# Nanobody replacements against an archaeal peptidase A2 protein

The target was a peptidase A2 domain-containing protein from Archaea, possibly a single domain of it. All structures and binding effects described here were predicted by computation, and none was measured at the bench.

Target sequence: MIKIPYVSWRGRYCPLVEVQIINQDKIVRTLAYLDTGATYSVFHADFAEELGLDIYSGERKDITVGDGGMIPLYLFELKLIIEQIHIDALIGFSDRLGTGINIIGREGVLDDYMVCFDGKNREVIWHV

Starting nanobody (VHH): EVQLVESGGGLVQAGGSLRLSCVASGITIRLRPMAWYRQPPGNERDWVATIAMDVTDYADSVKGRFTVSRDNAKNTLYLQMNSLEPEDTATYYCWDPLNNIWGQGTLVTVSS

Structure prediction before any mutation:
């Protein structure tokens, strides 16, 4: 199992983790919020550009966001690395992120693992 | 080597303005979540502002007076501070949470 400390963000400790997304020889490194309430992982569309992806070649899904609106999400199967964990993941891209923070959701990532959120000790426990 | 270097601090009268700069090296500031914190004399470090993509957020004590922004071409994060109050006196730090790297800080003193 792997323990990942929470990160202080906006004055609060949050399950914000470092991630790497890989497309062939291109790698992006950023932070993403682990969100069990999200069906899909959502990264800003600018990361798709950095990965050399044609966003419109992805599978389109329209998803509901927190204000009740709908946005298009373009899905890709990409390698995702969280700490030492290598995941063949389903990653969505959108130019609409309400908080500006990328999200790791359930499909193709969280639901494939037992992931524990220990709010008392401010850490994520990821079982592999 | 990742470095963050703040500048633009100084002595200013209440009601005045300053713009702080944080020049980054060893990282590209574009797409990176970044933050400003401040440490008042004799106190702990307090959150001031964050920027993630094009979304900004602020501590209640500075909302409407401070603005965080960045210039990707200059790899620089800014904090525009308007309507300064003596309570804003602090050392101001920029922070890269992804690498957990802090700048050295720049002192802002607001006199009445």
């Amino acid at each position: 199992m792997i323990k990942i400390p929470y990160v202080s963000w906006r004055g609060r400790y949050c399950p914000l983790v470092e991630v790497q997304i890989i497309n062939q020889d291109k790698i992006v490194r950023t932070l993403a919020y682990l969100d069990t309430g999200a069906t899909y992982s959502v990264f800003h569309a600018d990361f798709a550009e950095e990965l050399g992806l044609d966003i419109y070649s992805g599978e389109r899904k329209d998803i509901t966001v927190g204000d009740g609106g709908m946005i298009p999400l373009y899905l890709f199967e990409l390698k995702l690395i969280i700490e030492q964990i290598h995941i063949d993941a389903l990653i969505g891209f959108s130019d609409r992120l309400g908080t500006g923070i990328n999200i790791i959701g359930r499909e193709g990532v969280l639901d494939d693992y037992m992931v524990c959120f220990d709010g008392k000790n401010r850490e994520v426990i990821w079982h592999v | 080597e990742v470095q963050l270097v703040e500048s633009g601090g100084g002595l200013v009268q209440a009601g005045g303005s300053l713009r702080l700069s944080c020049v980054a090296s060893g990282i590209t500031i574009r797409l990176r979540p970044m933050a400003w914190y401040r440490q008042p004399p004799g106190n702990e470090r307090d959150w001031v502002a964050t920027i993630a993509m094009d979304v900004t957020d602020y501590a209640d004590s500075v909302k409407g007076r401070f603005t965080v922004s960045r210039d990707n071409a200059k790899n620089t994060l800014y904090l525009q501070m308007n309507s300064l109050e003596p309570e804003d006196t602090a050392t101001y730090y920029c922070w890269d949470p992804l690498n957990n790297i802090w700048g050295q800080g720049t002192l802002v003193t607001v006199s009445s």

Residues were numbered sequentially along each chain, not by an antibody scheme.

In the starting model, CDR1 lay against a target helix, where binder Arg30 formed salt bridges with target Asp46 and Glu50, and binder Leu31 rested on both and on Phe47. The target's Trp9 was surrounded by binder Pro33, Thr50, Ala52 and Pro97. CDR2 also reached the target's loops at Arg10 and Thr99 to Ile101. In CDR3, Leu98 lay across the target's strands, and Asn99 hydrogen-bonded to target Arg29.

Each candidate was built from, and compared with, the best design up to that point, called the parent.

## 1. Arg30→Asp/Leu98→Asp

With Arg30→Asp/Leu98→Asp, predicted binding was much weaker. The model could not place the nanobody reliably. In the parent, Arg30 had faced target Asp46 and Glu50, and Leu98 had touched target Glu18, so either new carboxylate may have met repulsion.

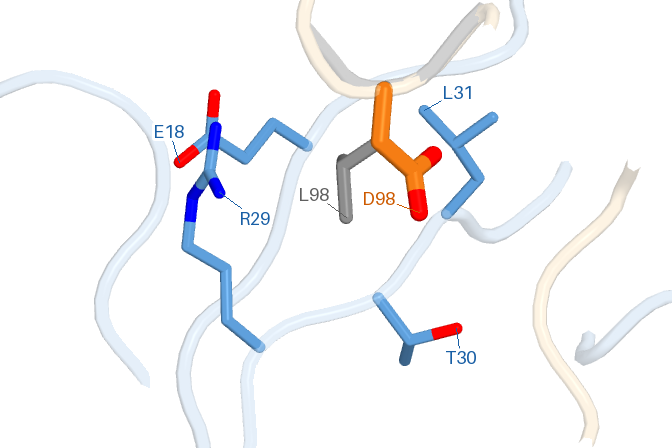
Leu98→Asp overlaid on the parent's pose, with the old side chain gray, the new one orange, and target Glu18, Arg29, Thr30 and Leu31 blue. Here and below, any dashes link polar atoms that lie close in one sampled model; the text goes by what most predictions agree on, which may be fewer bonds.

## 2. Ala52→Trp/Met53→Tyr

Ala52→Trp/Met53→Tyr, in CDR2, was predicted to diminish binding greatly. Trp52 kept target Trp9 but traded target Gly100 and Ile101 for Leu16 and Leu31. Tyr53 touched target Ile101 instead of His44 and Gly100. Binder Pro33, Thr50 and Val55 also lost contacts, suggesting that the added bulk shifted the nanobody.

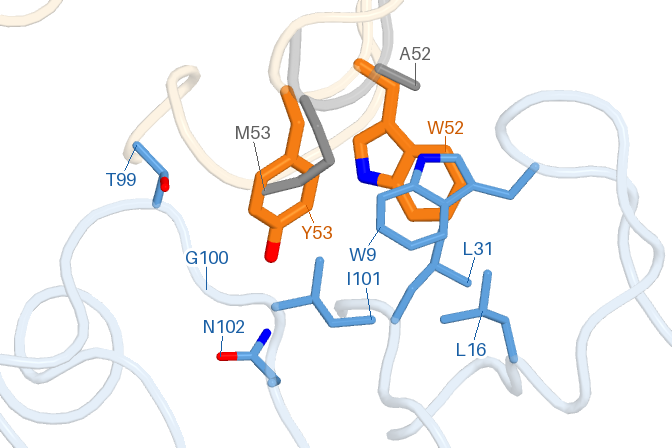
Ala52→Trp/Met53→Tyr near target Trp9, Leu16, Leu31, Gly100 and Ile101, with the parent overlaid on the new pose.

## 3. Met53→Gly/Asn99→Asp

Met53→Gly/Asn99→Asp left predicted binding about unchanged, and the parent was kept. Gly53 lost target His44 and only grazed Gly100, while Asp99 turned the hydrogen bond with target Arg29 into a salt bridge. A loss and a gain may have cancelled.

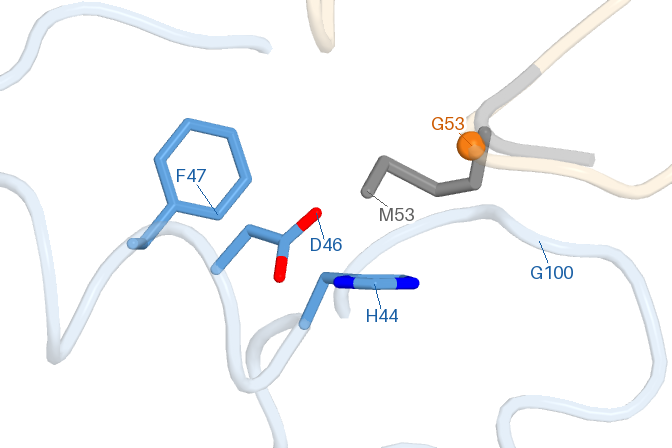
Met53→Gly beside target His44, Asp46, Phe47 and Gly100.

## 4. Leu98→Ile/Asn99→Gly

The candidate carrying Leu98→Ile/Asn99→Gly was expected to be a weaker binder. Isoleucine kept leucine's partners, but glycine gave up the hydrogen bond to target Arg29. Binder Arg30 also parted from target Asp46, and binder Pro97 from target Trp9. The missing bond, a looser loop or isoleucine's different branching could each have contributed.

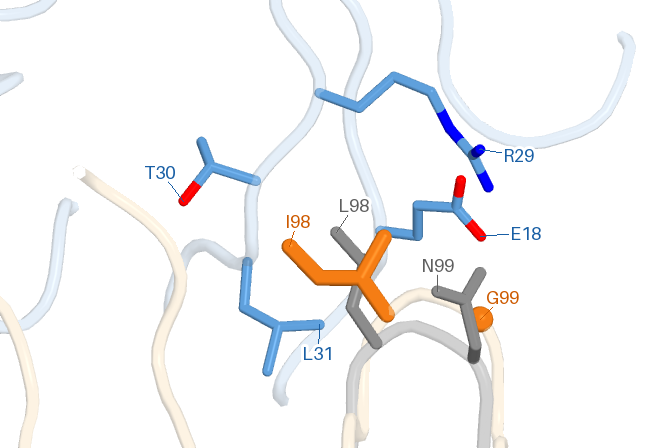
Leu98→Ile/Asn99→Gly against target Glu18, Arg29, Thr30 and Leu31.

## 5. Asn99→Glu

Asn99→Glu was predicted to boost binding. A salt bridge replaced the hydrogen bond to target Arg29, while target Asp46 lost its bridge to binder Arg30 and gained contact with binder Met53. A negative side chain probably suited the positive Arg29 better than a neutral amide had. This candidate became the parent.

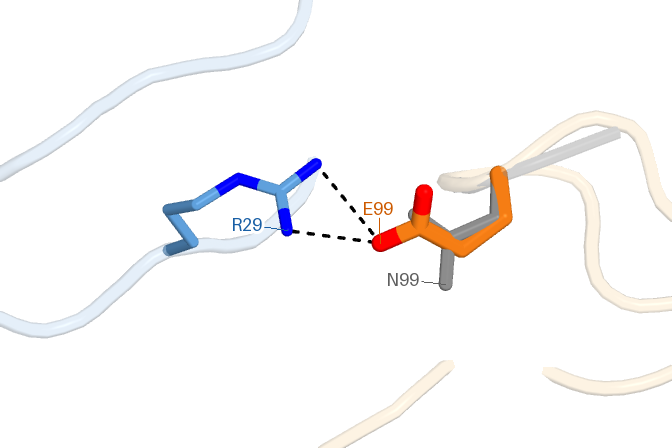
Asn99→Glu next to target Arg29.

## 6. Leu31→Asn/Ala52→Lys

Predicted binding was sharply reduced by Leu31→Asn/Ala52→Lys. No dependable arrangement of the complex emerged. Binder Leu31 had covered target Phe47, and Ala52 had sat against target Gly100 and Ile101. A polar amide and a long, charged side chain plausibly fitted these nonpolar spots poorly, though their effects were not separated.

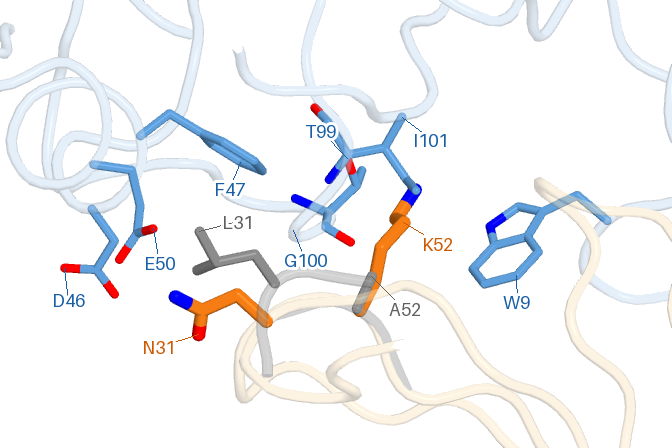
Leu31→Asn/Ala52→Lys overlaid on the parent's pose, near target Trp9, Asp46, Phe47, Glu50, Gly100 and Ile101.

## 7. Arg30→Lys

After Arg30→Lys, predicted binding was essentially the same, so the parent stayed. Arginine had formed a salt bridge with target Glu50, whereas lysine found no lasting partner. That bridge apparently contributed little.

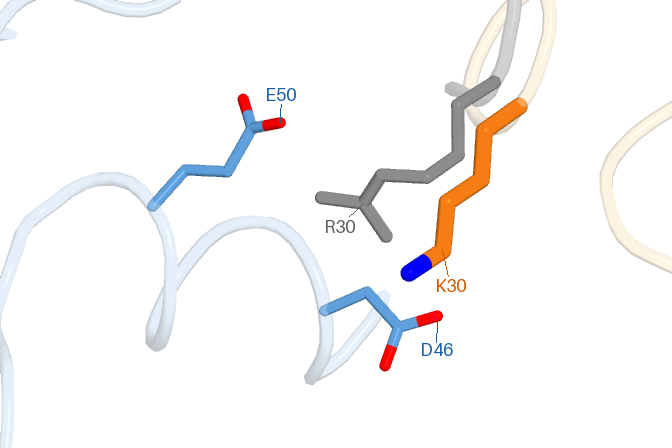
Arg30→Lys near target Asp46 and Glu50.

## 8. Arg30→Tyr/Leu31→Val

Arg30→Tyr/Leu31→Val was expected to give a much weaker binder. Tyr30 hydrogen-bonded to target Asp46 instead of pairing with Glu50. The shorter Val31 reached only target Phe47, and binder Pro33 lost touch with target Leu31. Since the Glu50 bridge had seemed dispensable, thinner helix packing or the bulky tyrosine was the likelier cause.

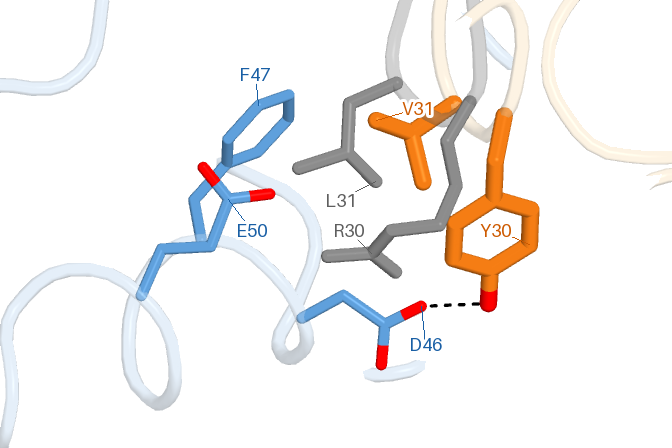
Arg30→Tyr/Leu31→Val against target Asp46, Phe47 and Glu50.

## 9. Arg30→Asn/Pro33→Asp

Predicted binding was weaker with Arg30→Asn/Pro33→Asp. Asn30 made no stable contact, and Asp33 kept target Trp9 but lost target Leu31 and Ile101. Binder Arg32 no longer sat near the similarly charged target Arg29, but the cost of a carboxylate in a hydrophobic patch may have outweighed that relief.

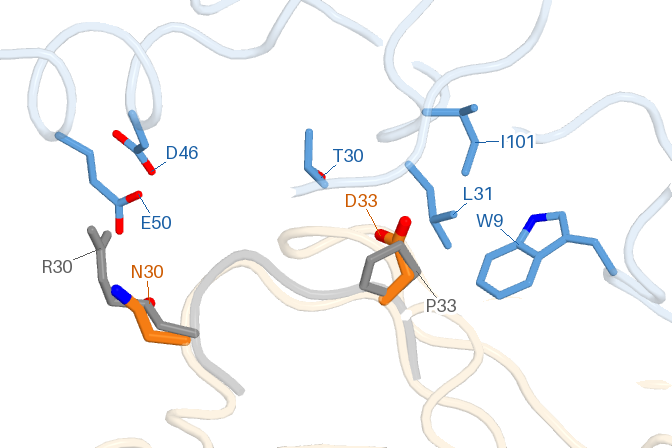
Arg30→Asn/Pro33→Asp with target Trp9, Leu31, Asp46, Glu50 and Ile101.

## 10. Leu98→Arg

On its own, Leu98→Arg was predicted to diminish binding severely. The nanobody's position became uncertain. Leucine had nestled against target Glu18, Arg29, Thr30 and Leu31. Arginine might have paired with Glu18, but its length and its charge so near Arg29 probably made it a poor fit.

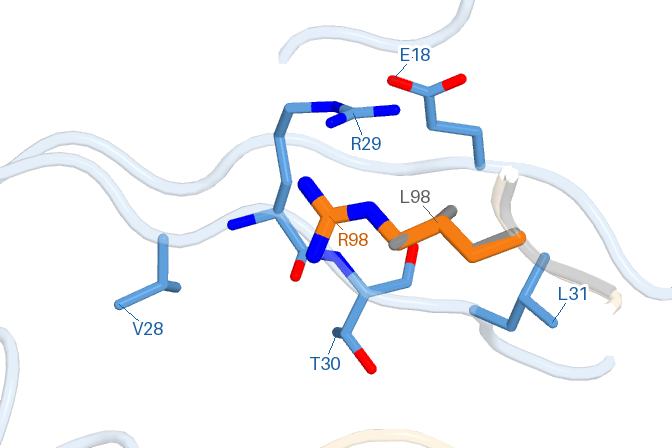
Leu98→Arg overlaid on the parent's pose, beside target Glu18 and Val28 to Leu31.

## 11. Thr50→Asp/Pro97→Leu

Thr50→Asp/Pro97→Leu reduced predicted binding. Both positions kept their partners, with Asp50 adding a salt bridge to target Arg10 and Leu97 reaching target Val7. Binder Arg30 regained target Asp46, and binder Trp95 moved from target Ser8 to Trp9. These contacts did not explain the decline. Partly burying a charge or losing proline's rigidity were possible costs.

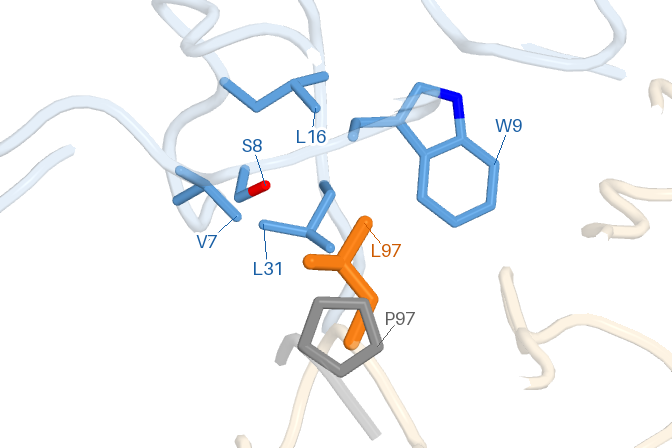
Pro97→Leu among target Val7, Ser8, Trp9, Leu16 and Leu31.

## 12. Ile51→Phe/Leu98→Gly

The Ile51→Phe/Leu98→Gly candidate was expected to be a weaker binder. Binder position 51 only brushed target Trp9 before and after, while Gly98 kept just faint contact with target Glu18 and Leu31. CDR1 gained polar contacts, including a salt bridge from Arg32 to target Glu18, but binder Leu31 and Asp57 lost some packing. The new bonds apparently did not make up for the losses.

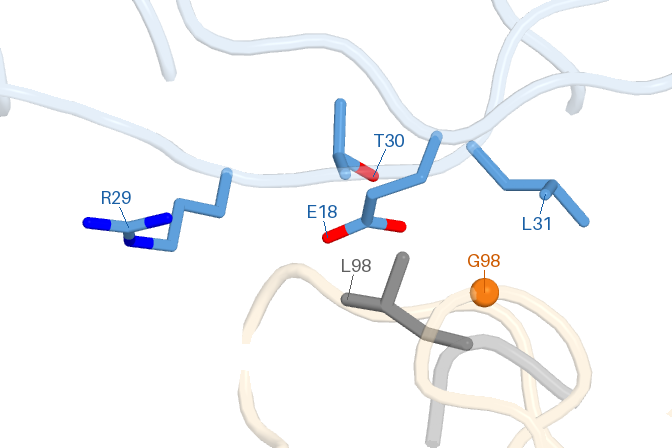
Leu98→Gly facing target Glu18, Arg29, Thr30 and Leu31.

## 13. Thr50→Val/Trp95→Tyr

With Thr50→Val/Trp95→Tyr, predicted binding was improved. Val50 still lay against target Trp9 and Arg10, Tyr95 kept the contact with target Ser8, and binder Ala52 lost target Ile101, so the contacts offered no clear reason. Exchanging threonine's hydroxyl for a methyl may have suited the Trp9 ring, but neither replacement was tested alone. Both were carried forward alongside Glu99.

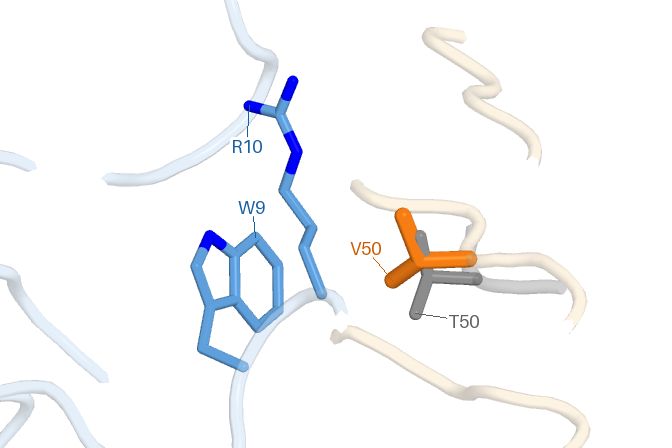
Thr50→Val against target Trp9 and Arg10.

## 14. Glu99→Asp

Glu99→Asp made no appreciable difference to predicted binding, and the parent was retained. The shorter acid preserved the salt bridge with target Arg29, although binder Leu31, Pro33 and Tyr95 shed some packing. Charge seemed to matter more than length here.

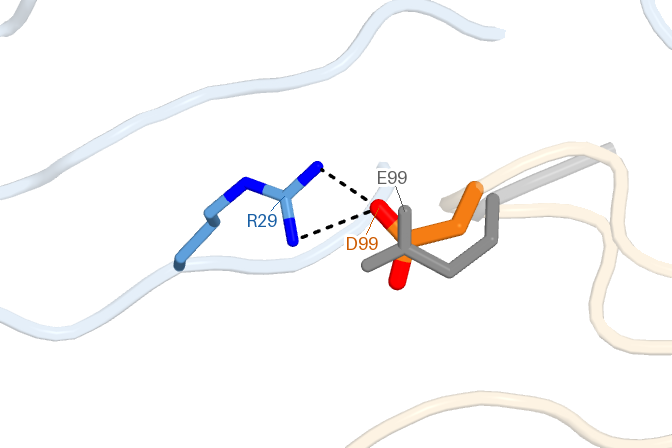
Glu99→Asp next to target Arg29.

## 15. Pro33→Leu/Glu99→Asp

Predicted binding was stronger with Pro33→Leu/Glu99→Asp. Leu33 kept target Trp9, Leu31 and Ile101 and also reached Leu16, while Asp99 held the bridge to target Arg29. Binder Trp47 gained a hydrogen bond to the backbone of target Arg10, and binder Tyr95 left target Ser8. Because Glu99→Asp alone had been neutral in the same parent, the gain pointed to Leu33, which probably filled the hydrophobic patch more completely. This candidate became the parent.

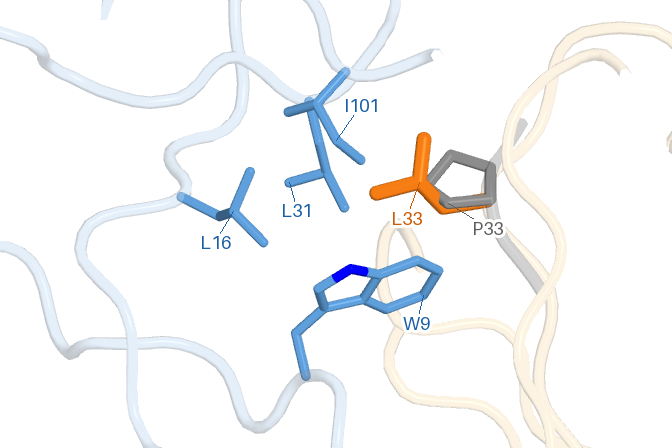
Pro33→Leu among target Trp9, Leu16, Leu31 and Ile101.

## 16. Met53→Gly

By itself, Met53→Gly was predicted to diminish binding. Methionine had rested on target His44, Asp46 and Gly100, and glycine held none of them. Binder Leu31 also lost target Glu50, and binder Trp47 lost its hydrogen bond. This supported the idea that Asp99 had masked the same replacement's cost in candidate 3.

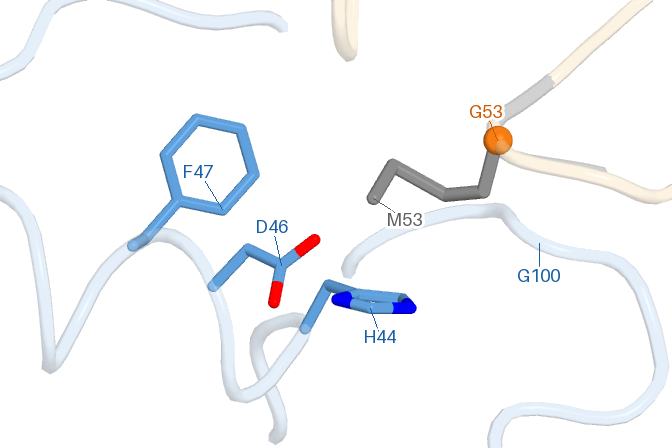
Met53→Gly near target His44, Asp46, Phe47 and Gly100.

## The final design

Candidate 15 was the best overall and was expected to be a much stronger binder than the starting nanobody. It carried Pro33→Leu/Thr50→Val/Trp95→Tyr/Asn99→Asp, and its interface was modelled with confidence.

Final sequence: EVQLVESGGGLVQAGGSLRLSCVASGITIRLRLMAWYRQPPGNERDWVAVIAMDVTDYADSVKGRFTVSRDNAKNTLYLQMNSLEPEDTATYYCYDPLDNIWGQGTLVTVSS

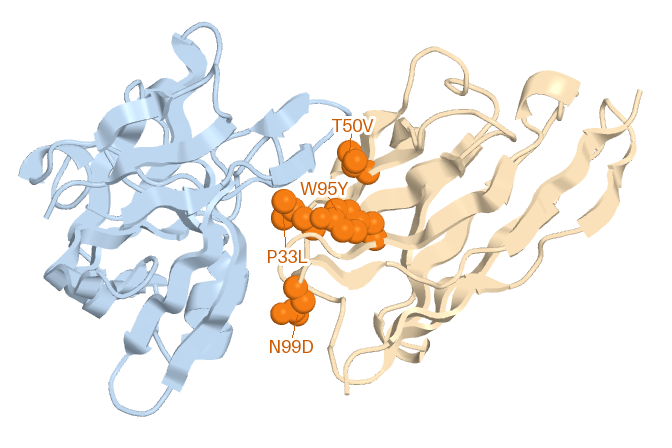
The whole final complex, with the target pale blue, the binder pale orange and the side chains that differ from the start as orange spheres.

## What this target wants from a binder

The predictions favored nonpolar side chains of moderate size around target Trp9, Leu16, Leu31 and Ile101. Leucine was best supported at binder positions 33 and 98, with Ala52 and Pro97 retained nearby, while Val50 and Tyr95 were favored as a pair. Along the target's helix, the best models kept binder Leu31 and Met53.

Among charges, the predictions favored an acid, Asp or Glu, at binder position 99 opposite target Arg29. Binder Asp57 paired with target Arg10 but was never varied, and the salt bridge from binder Arg30 appeared optional.

The predictions disfavored a charged residue at binder position 98 and glycine at 53. On the less direct evidence of paired replacements, they also argued against glycine at 98, shorter side chains at 31, acids at 33 or 50, and large residues at 52. Extra contacts alone did not guarantee stronger predicted binding.